Tuning a nanobody against a YmgB/AriR family protein

The target is a biofilm development regulator of the YmgB/AriR family from Erwiniaceae, or possibly one domain of it. The nanobody sits against a largely helical surface and a neighboring loop.

Target sequence: MPQTRVGPALQNYLDSPDEQYATEAAIIGSIVRKLVATTGHVNNRAIILALVNELESKNNPIHQDVLRNCLQIVVGHTPDENN

Starting nanobody: QVQLVESGGGSVQAGGSLRLSCAASGNTSGILSMGWFRQAPGKEREGVAALTTATGRTYYADSVKGRFTVSLDNAKNTVYLQMNSLKPEDTALYYCAASKIYLGPEILRPDKYAYWGQGTQVTVSA

Here is the predicted structure of the unmutated complex.
């Protein structure tokens, strides 16, 4: 099985997301599955990179607010490194 | 809490070069943007050069394009500003800044940044 290293805080959120952000949680979940399927490897940094790449693509501008929310969810559930 | 410490400022004659460094420490997870800003006496703080940390994409003020290069060393959490062909107009207090919000086209706007260094003085004499 490909290694899944989504941080525990983010994984706990995705297992039981706020109803207001169900769309964002689904998008984050689909990115996780895509990363596992294509590279065999996922972590919170890879999810952030994928979201930034989506934001910088010249796709539907309506999706930008949703993608920005996704980023803030992932960032907010990424533990700090104090060393 | 993110601590940013700038270094590398100094005095140089016009046409010279300087390299600024900004080391980030503390709570650095989730920093999405880092950049350089400057403030000359009597003027508003302005964006100089910045990058999106995830992609490495760089952005420059028109006044510095072709002369300044911003870069990031992820391993050291350090952003650099290479300043070549310096002009007296580049004289300013240079600040490093960081944000945990994706800024996109607003990455050179100082009001969008939450974390700031103390600044390092750059003086370019004619």
């Amino acid at each position: 099985m490909p290694q899944t290293r989504v941080g525990p805080a983010l994984q706990n959120y995705l297992d039981s997301p706020d109803e207001q952000y169900a769309t964002e949680a689904a998008i984050i979940g689909s990115i996780v599955r895509k990363l596992v399927a294509t590279t065999g490897h996922v972590n919170n940094r890879a999810i952030i990179l994928a979201l930034v790449n989506e934001l910088e693509s010249k796709n539907n501008p309506i999706h930008q607010d949703v993608l920005r929310n996704c980023l803030q969810i992932v960032v907010g559930h990424t533990p700090d490194e104090n060393n | 809490q993110v601590q940013l410490v700038e270094s590398g400022g100094g005095s140089v004659q016009a046409g010279g070069s300087l390299r600024l460094s900004c080391a980030a420490s503390g709570n650095t997870s989730g920093i999405l943007s880092m950049g350089w800003f400057r403030q000359a006496p009597g003027k508003e703080r302005e964006g100089v050069a910045a990058l999106t940390t995830a992609t490495g994409r760089t952005y420059y003020a028109d006044s510095v394009k072709g002369r300044f290069t911003v870069s990031l060393d992820n391993a050291k959490n350090t952003v650099y500003l290479q300043m070549n062909s310096l002009k007296p107009e580049d004289t300013a207090l240079y600040y490093c800044a960081a944000s945990k919000i994706y800024l996109g086209p607003e990455i050179l706007r100082p009001d969008k940044y939450a974390y700031w260094g103390q600044g390092t003085q750059v003086t370019v004499s004619a």

The site combines helical residues between Arg45 and Gly76 with the loop from Thr78 to Glu81. Numbering runs sequentially along each chain, rather than by an antibody scheme. All structures and outcomes here are computed, and none comes from an experiment. Mutations are always in the nanobody, and each mutant is compared with the baseline, the best design so far.

What happens with S29L and A54D? In CDR1, Ser29 hydrogen-bonds to the backbone of the target's Pro79, while in CDR2, Ala54 rests against its Leu49 and Val52. The pair is computed to be strongly unfavorable, and no reliable pose emerges. Aspartate would put a charge against a nonpolar patch and leucine gives up a hydrogen bond, so either could be responsible.

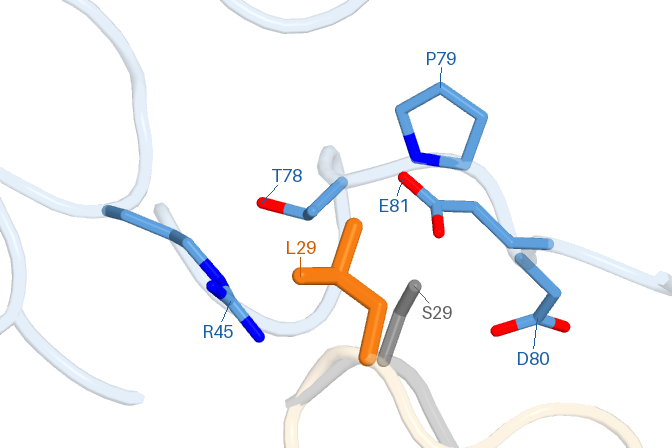
S29L near target Arg45 and Thr78 to Glu81, with the old side chain gray, the new one orange and target residues blue. Dashes in these pictures mark polar contacts in a single prediction; the discussion ignores those that don't recur across predictions.

How about N27H, L32F and Y102V? Asn27 and Leu32 of CDR1 lie against the target's Asp80 and Val75, respectively. Tyr102 of CDR3 nestles among target Val52, Leu55, Glu56, Arg68 and Leu71, hydrogen-bonding to Glu56 and, through its backbone, to Arg68. This mutant is far less likely to bind, by the model, which cannot place it with confidence. Valine lacks tyrosine's reach and hydroxyl, making it a plausible cause.

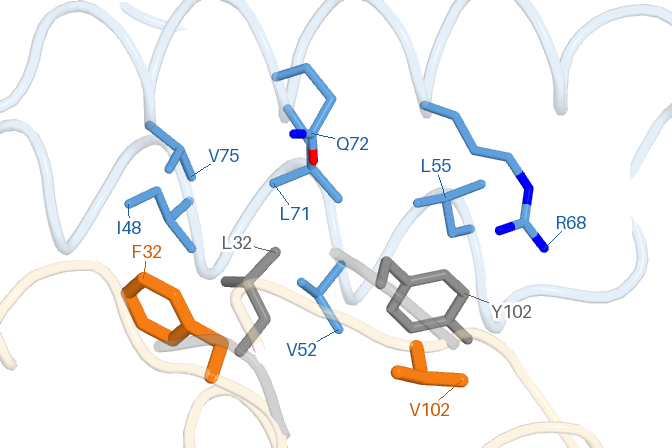
Y102V and L32F among target Val52, Leu55, Arg68, Leu71 and Val75.

What do S29G, L32Y and A54L do? They replace the serine bonded to the target's Pro79, the leucine on its Val75 and the alanine on its Leu49 and Val52. The predicted effect is strongly negative, with no dependable complex. Larger side chains at 32 and 54 may crowd the helices, and glycine may loosen CDR1.

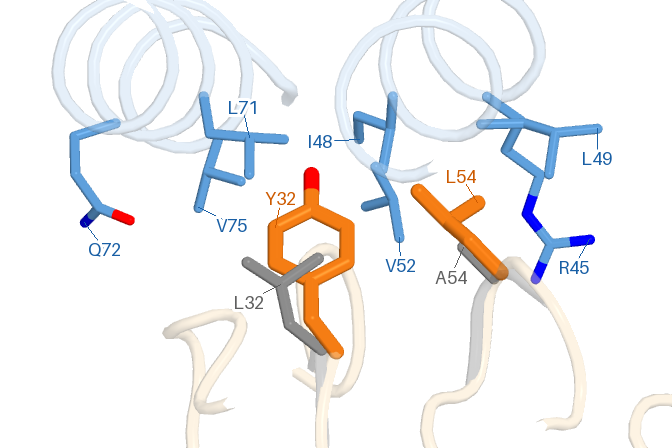
A54L and L32Y near target Leu49, Val52, Leu71 and Val75.

What if S29L comes with T52L and R57K? Ser29 has its bond to the target's Pro79. In CDR2, Thr52 only brushes target Val52 and Glu56, and Arg57 grazes Glu56. The combination is predicted to be beneficial, and all three mutations enter the baseline.

Leu29 now lies against target Arg45, Thr78 and Glu81, and Leu52 against Glu56, while Lys57 remains at the fringe. The nanobody's Thr55 and Tyr102 stop packing on target Val52. The leucines may outweigh that loss by covering the carbon-rich parts of polar side chains. Since Leu29 is tolerated here, A54D becomes the likelier culprit in the first mutant.

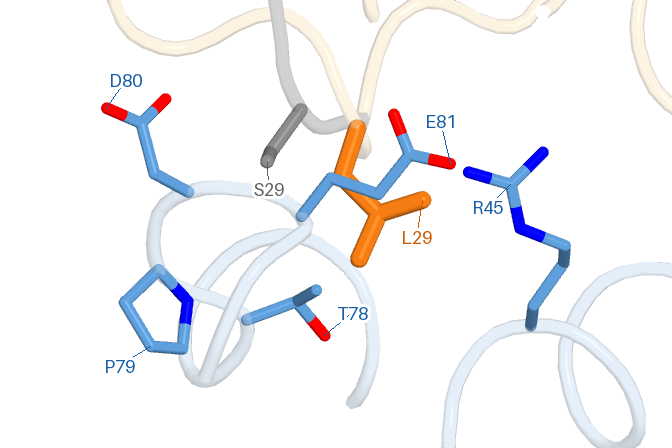
S29L beside target Arg45, Thr78, Pro79, Asp80 and Glu81.

How does this baseline respond to L52S, I101R and A114D? Leu52 leans on the target's Glu56. In CDR3, Ile101 just reaches its Gln72, and Ala114 makes no lasting contact. The set is computed to be very unfavorable, and the placement becomes uncertain. Serine probably gives up packing, though the two new charges could also disturb CDR3.

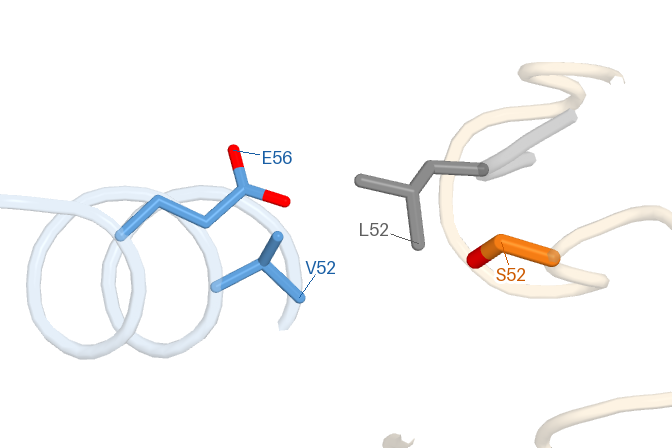
L52S next to target Val52 and Glu56.

What follows from L29P and I101L? Leu29 contacts the target's Arg45, Thr78 and Glu81, and Ile101 skims its Gln72. By the model, binding is much less likely, and no convincing pose is found. Proline restricts the backbone and may bend CDR1 away from the target loop, although the milder swap at 101 cannot be cleared.

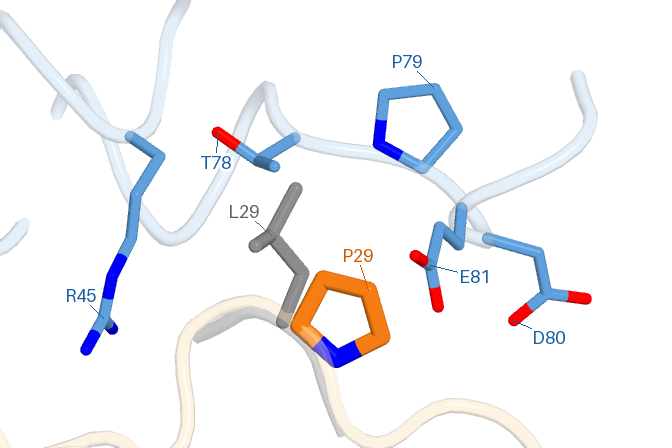
L29P near target Arg45, Thr78 and Glu81.

What about L52S, A54V and Y102R? Leu52 touches the target's Glu56, Ala54 its Leu49 and Val52, and Tyr102 the pocket formed by its Leu55, Glu56, Arg68 and Leu71. These mutations are predicted to be severely deleterious, leaving the pose unresolved. Arginine might pair with Glu56, but it would also bring positive charge near Arg68 and the target's leucines. Valine may be too wide at 54.

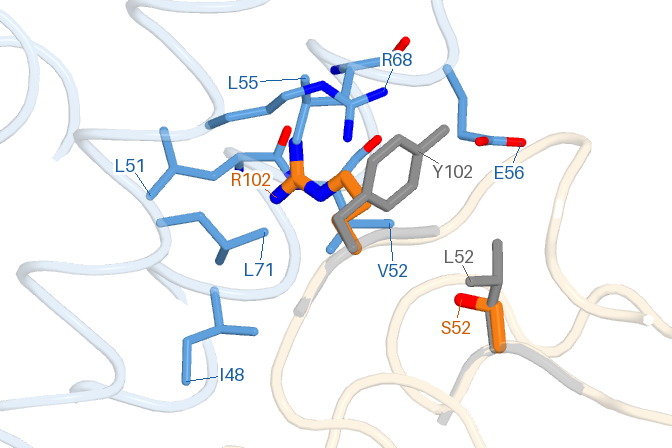
Y102R and L52S among target Val52, Leu55, Glu56, Arg68 and Leu71.

Where do N27I and I101D lead? Asn27 now only grazes the target's Pro79 and Asp80, as Ile101 does its Gln72. The predicted effect is negative, though the complex still has a defined pose. Ile27 lightly meets target Glu81, Asp101 hydrogen-bonds to Gln72, and the nanobody's Thr55 regains its packing on target Val52. These contacts do not explain the decline, a reminder that an added hydrogen bond need not improve a design.

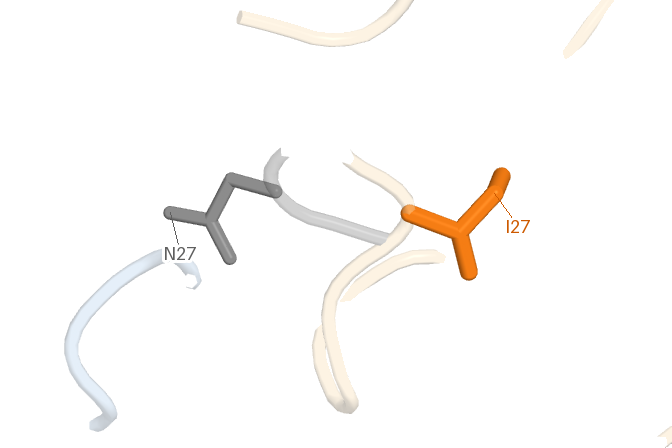
N27I, with no target residue close enough to be drawn.

How do N27Q and L32G fare? Asn27 is at the edge of the target's Pro79 and Asp80, while Leu32 sits on its Leu71 and Val75. The pair is computed to be highly unfavorable, with no trustworthy arrangement of the chains. Glycine removes the whole side chain from a hydrophobic contact, which seems more costly than lengthening an amide.

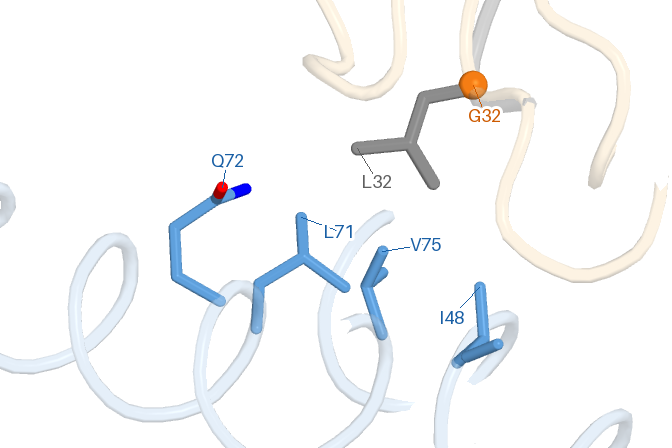
L32G near target Ile48, Leu71, Gln72 and Val75.

What comes of N27K, I101K and Y102F? Asn27 and Ile101 lightly touch the target's loop and Gln72, respectively, and Tyr102 donates its hydrogen bond to Glu56. The mutant is much less likely to bind, by the model, and its position is unclear. Phenylalanine keeps the ring but loses the hydroxyl. That may matter, as may the added lysines.

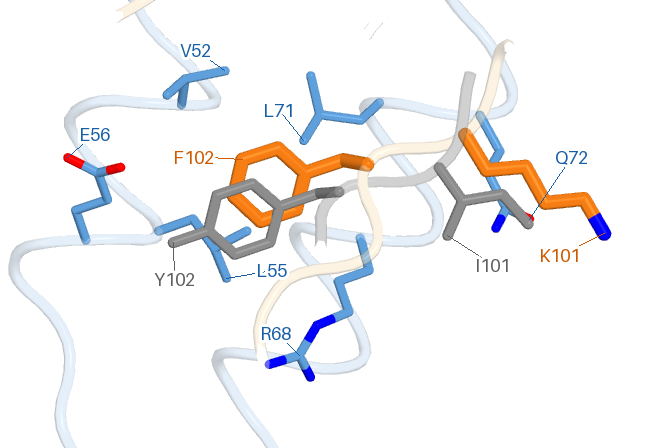
Y102F and I101K near target Leu55, Glu56, Arg68, Leu71 and Gln72.

And if those positions take N27T, I101H and Y102R? Again, the old residues offer glancing contacts with the target's Pro79, Asp80 and Gln72, plus the ring in its pocket. The predicted effect is sharply negative, and no firm pose results. Arginine probably suits the partly nonpolar pocket poorly, but it is not tested alone.

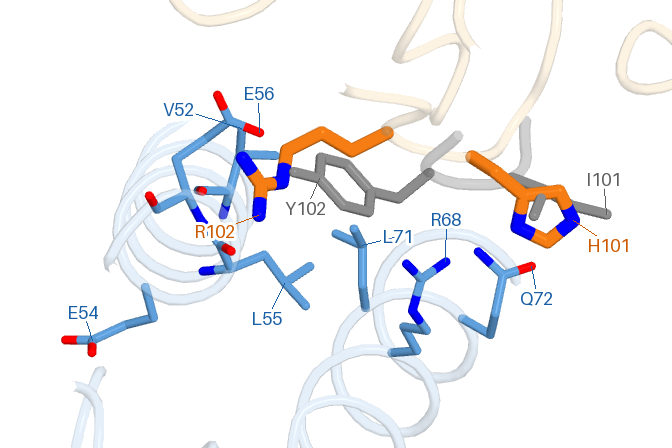
Y102R and I101H near target Leu55, Glu56, Arg68, Leu71 and Gln72.

What is the effect of L29F, Y59W and Y102F? Leu29 packs against the target's Arg45, Thr78 and Glu81, while Tyr59 of CDR2 and Tyr102 both hydrogen-bond to its Glu56. The trio is predicted to be strongly deleterious, without a credible complex. Both hydroxyls disappear, which may deprive the carboxylate of partners, and the added bulk may not fit.

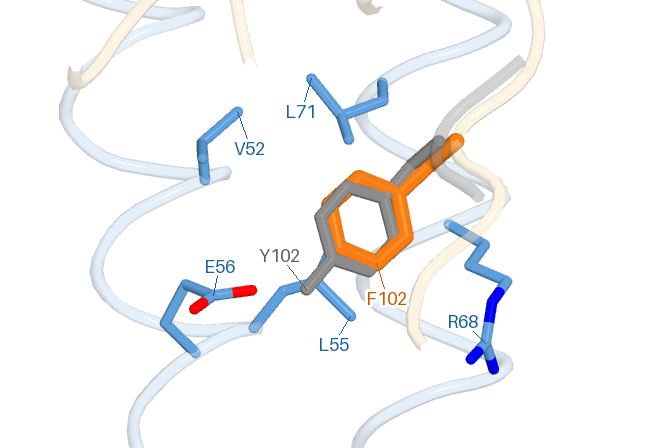
Y102F among target Val52, Leu55, Glu56, Arg68 and Leu71.

What happens with L32S and Y102F? Leu32 covers the target's Leu71 and Val75, and Tyr102 also meets Leu71 while bonding to Glu56. This is computed to be very unfavorable, and the model settles on no pose. A small polar serine would leave hydrophobic surface uncovered, perhaps compounding the loss of the tyrosine hydroxyl.

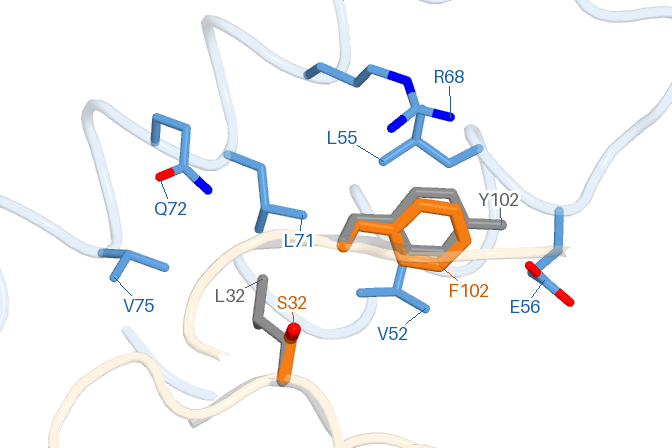
Y102F and L32S near target Glu56, Arg68, Leu71 and Val75.

How about N27H with G30Q? In CDR1, Asn27 brushes the target's Pro79 and Asp80, and Gly30 scarcely reaches its Val75. This mutant is more likely to bind, by the model, and becomes the baseline.

His27 packs against target Asp80 and forms a backbone hydrogen bond with it. Gln30 rests on Val75 and hydrogen-bonds to the backbone of Val75 and Thr78. An amide suits the end of a helix, where backbone groups often lack partners, though the credit cannot be divided between the mutations. The earlier setback involving N27H probably arose from L32F or Y102V.

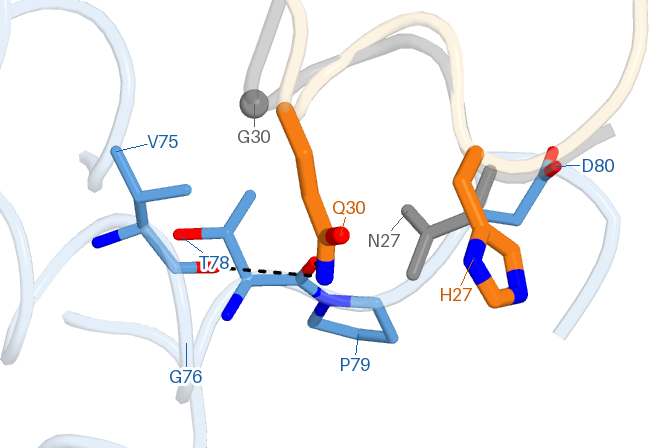
N27H and G30Q beside target Val75, Gly76, Thr78, Pro79 and Asp80.

What do L52F, K57S and Y102S bring? All three old residues meet the target's Glu56: Leu52 by packing, Lys57 now by a salt bridge, and Tyr102 by a hydrogen bond from within its pocket. The predicted effect is heavily negative, with no secure placement. The serines remove a complementary charge and a pocket-filling ring, probably dismantling the contacts around Glu56.

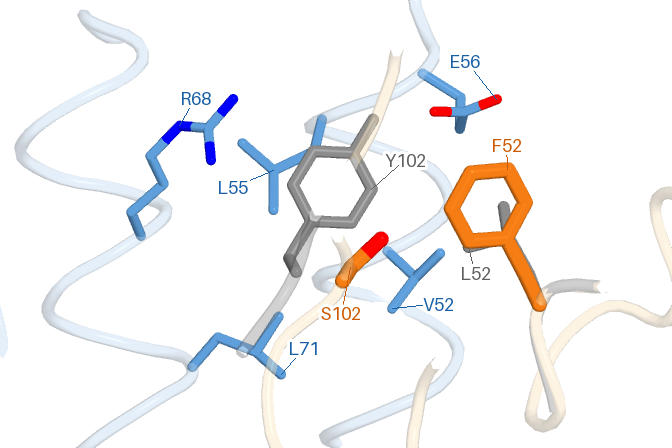
Y102S and L52F near target Val52, Leu55, Glu56, Arg68 and Leu71.

What about L52F, Y59L and Y102F? Leu52 lies against the target's Glu56, and both tyrosines hydrogen-bond to it. The changes are predicted to be severely deleterious, and the pose is again undetermined. None of the replacements can donate a side-chain hydrogen bond, so the glutamate may be left in overly nonpolar surroundings.

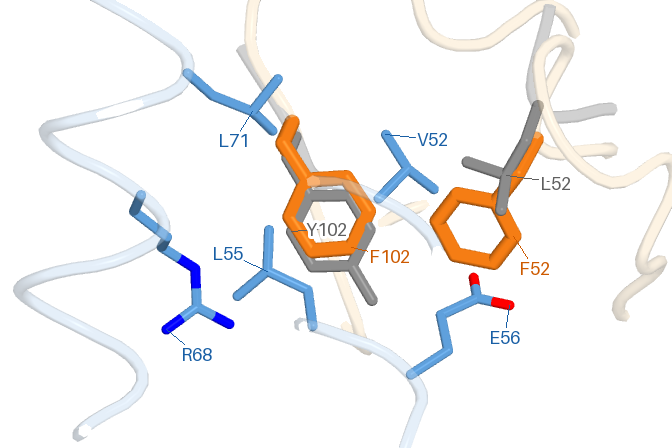
Y102F and L52F among target Val52, Leu55, Glu56, Arg68 and Leu71.

The best design carries N27H, S29L, G30Q, T52L and R57K. It is computed to be far more favorable than the start, with moderate confidence in its interface.

Final nanobody: QVQLVESGGGSVQAGGSLRLSCAASGHTLQILSMGWFRQAPGKEREGVAALLTATGKTYYADSVKGRFTVSLDNAKNTVYLQMNSLKPEDTALYYCAASKIYLGPEILRPDKYAYWGQGTQVTVSA

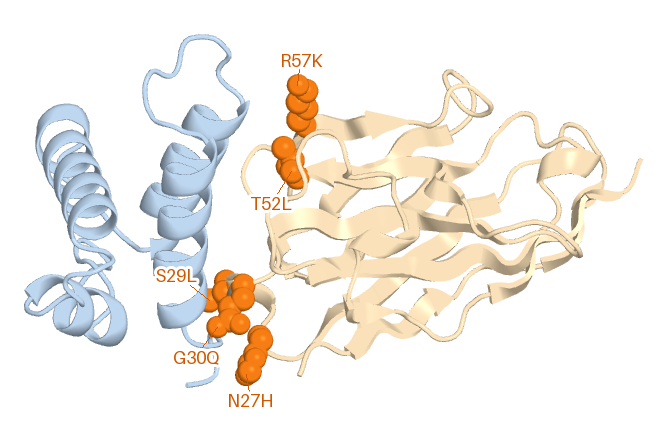
The final complex, with the target pale blue, the nanobody pale orange and side chains that differ from the start as orange spheres.

The predictions favor surrounding the target's Glu56 with hydroxyls from Tyr59 and Tyr102, a positive charge from Lys57 and packing from Leu52. Tyr102 also fills the pocket by target Leu55, Arg68 and Leu71, and the backbone of Lys100 bonds to target Gln72. On the hydrophobic patches, they favor small Ala54 against target Leu49 and Val52, Thr55 against Val52, and aliphatic Leu32 against Leu71 and Val75. Along the target loop, they favor His27 at Asp80, Leu29 at Glu81 and the amide of Gln30 at the backbone of Val75 and Thr78.

The predictions argue against replacing either tyrosine, adding bulk or charge at 54, resizing Leu32 or Leu52, putting proline at 29, or altering Ile101. Because every mutant combines mutations, these preferences are inferences from groups of changes.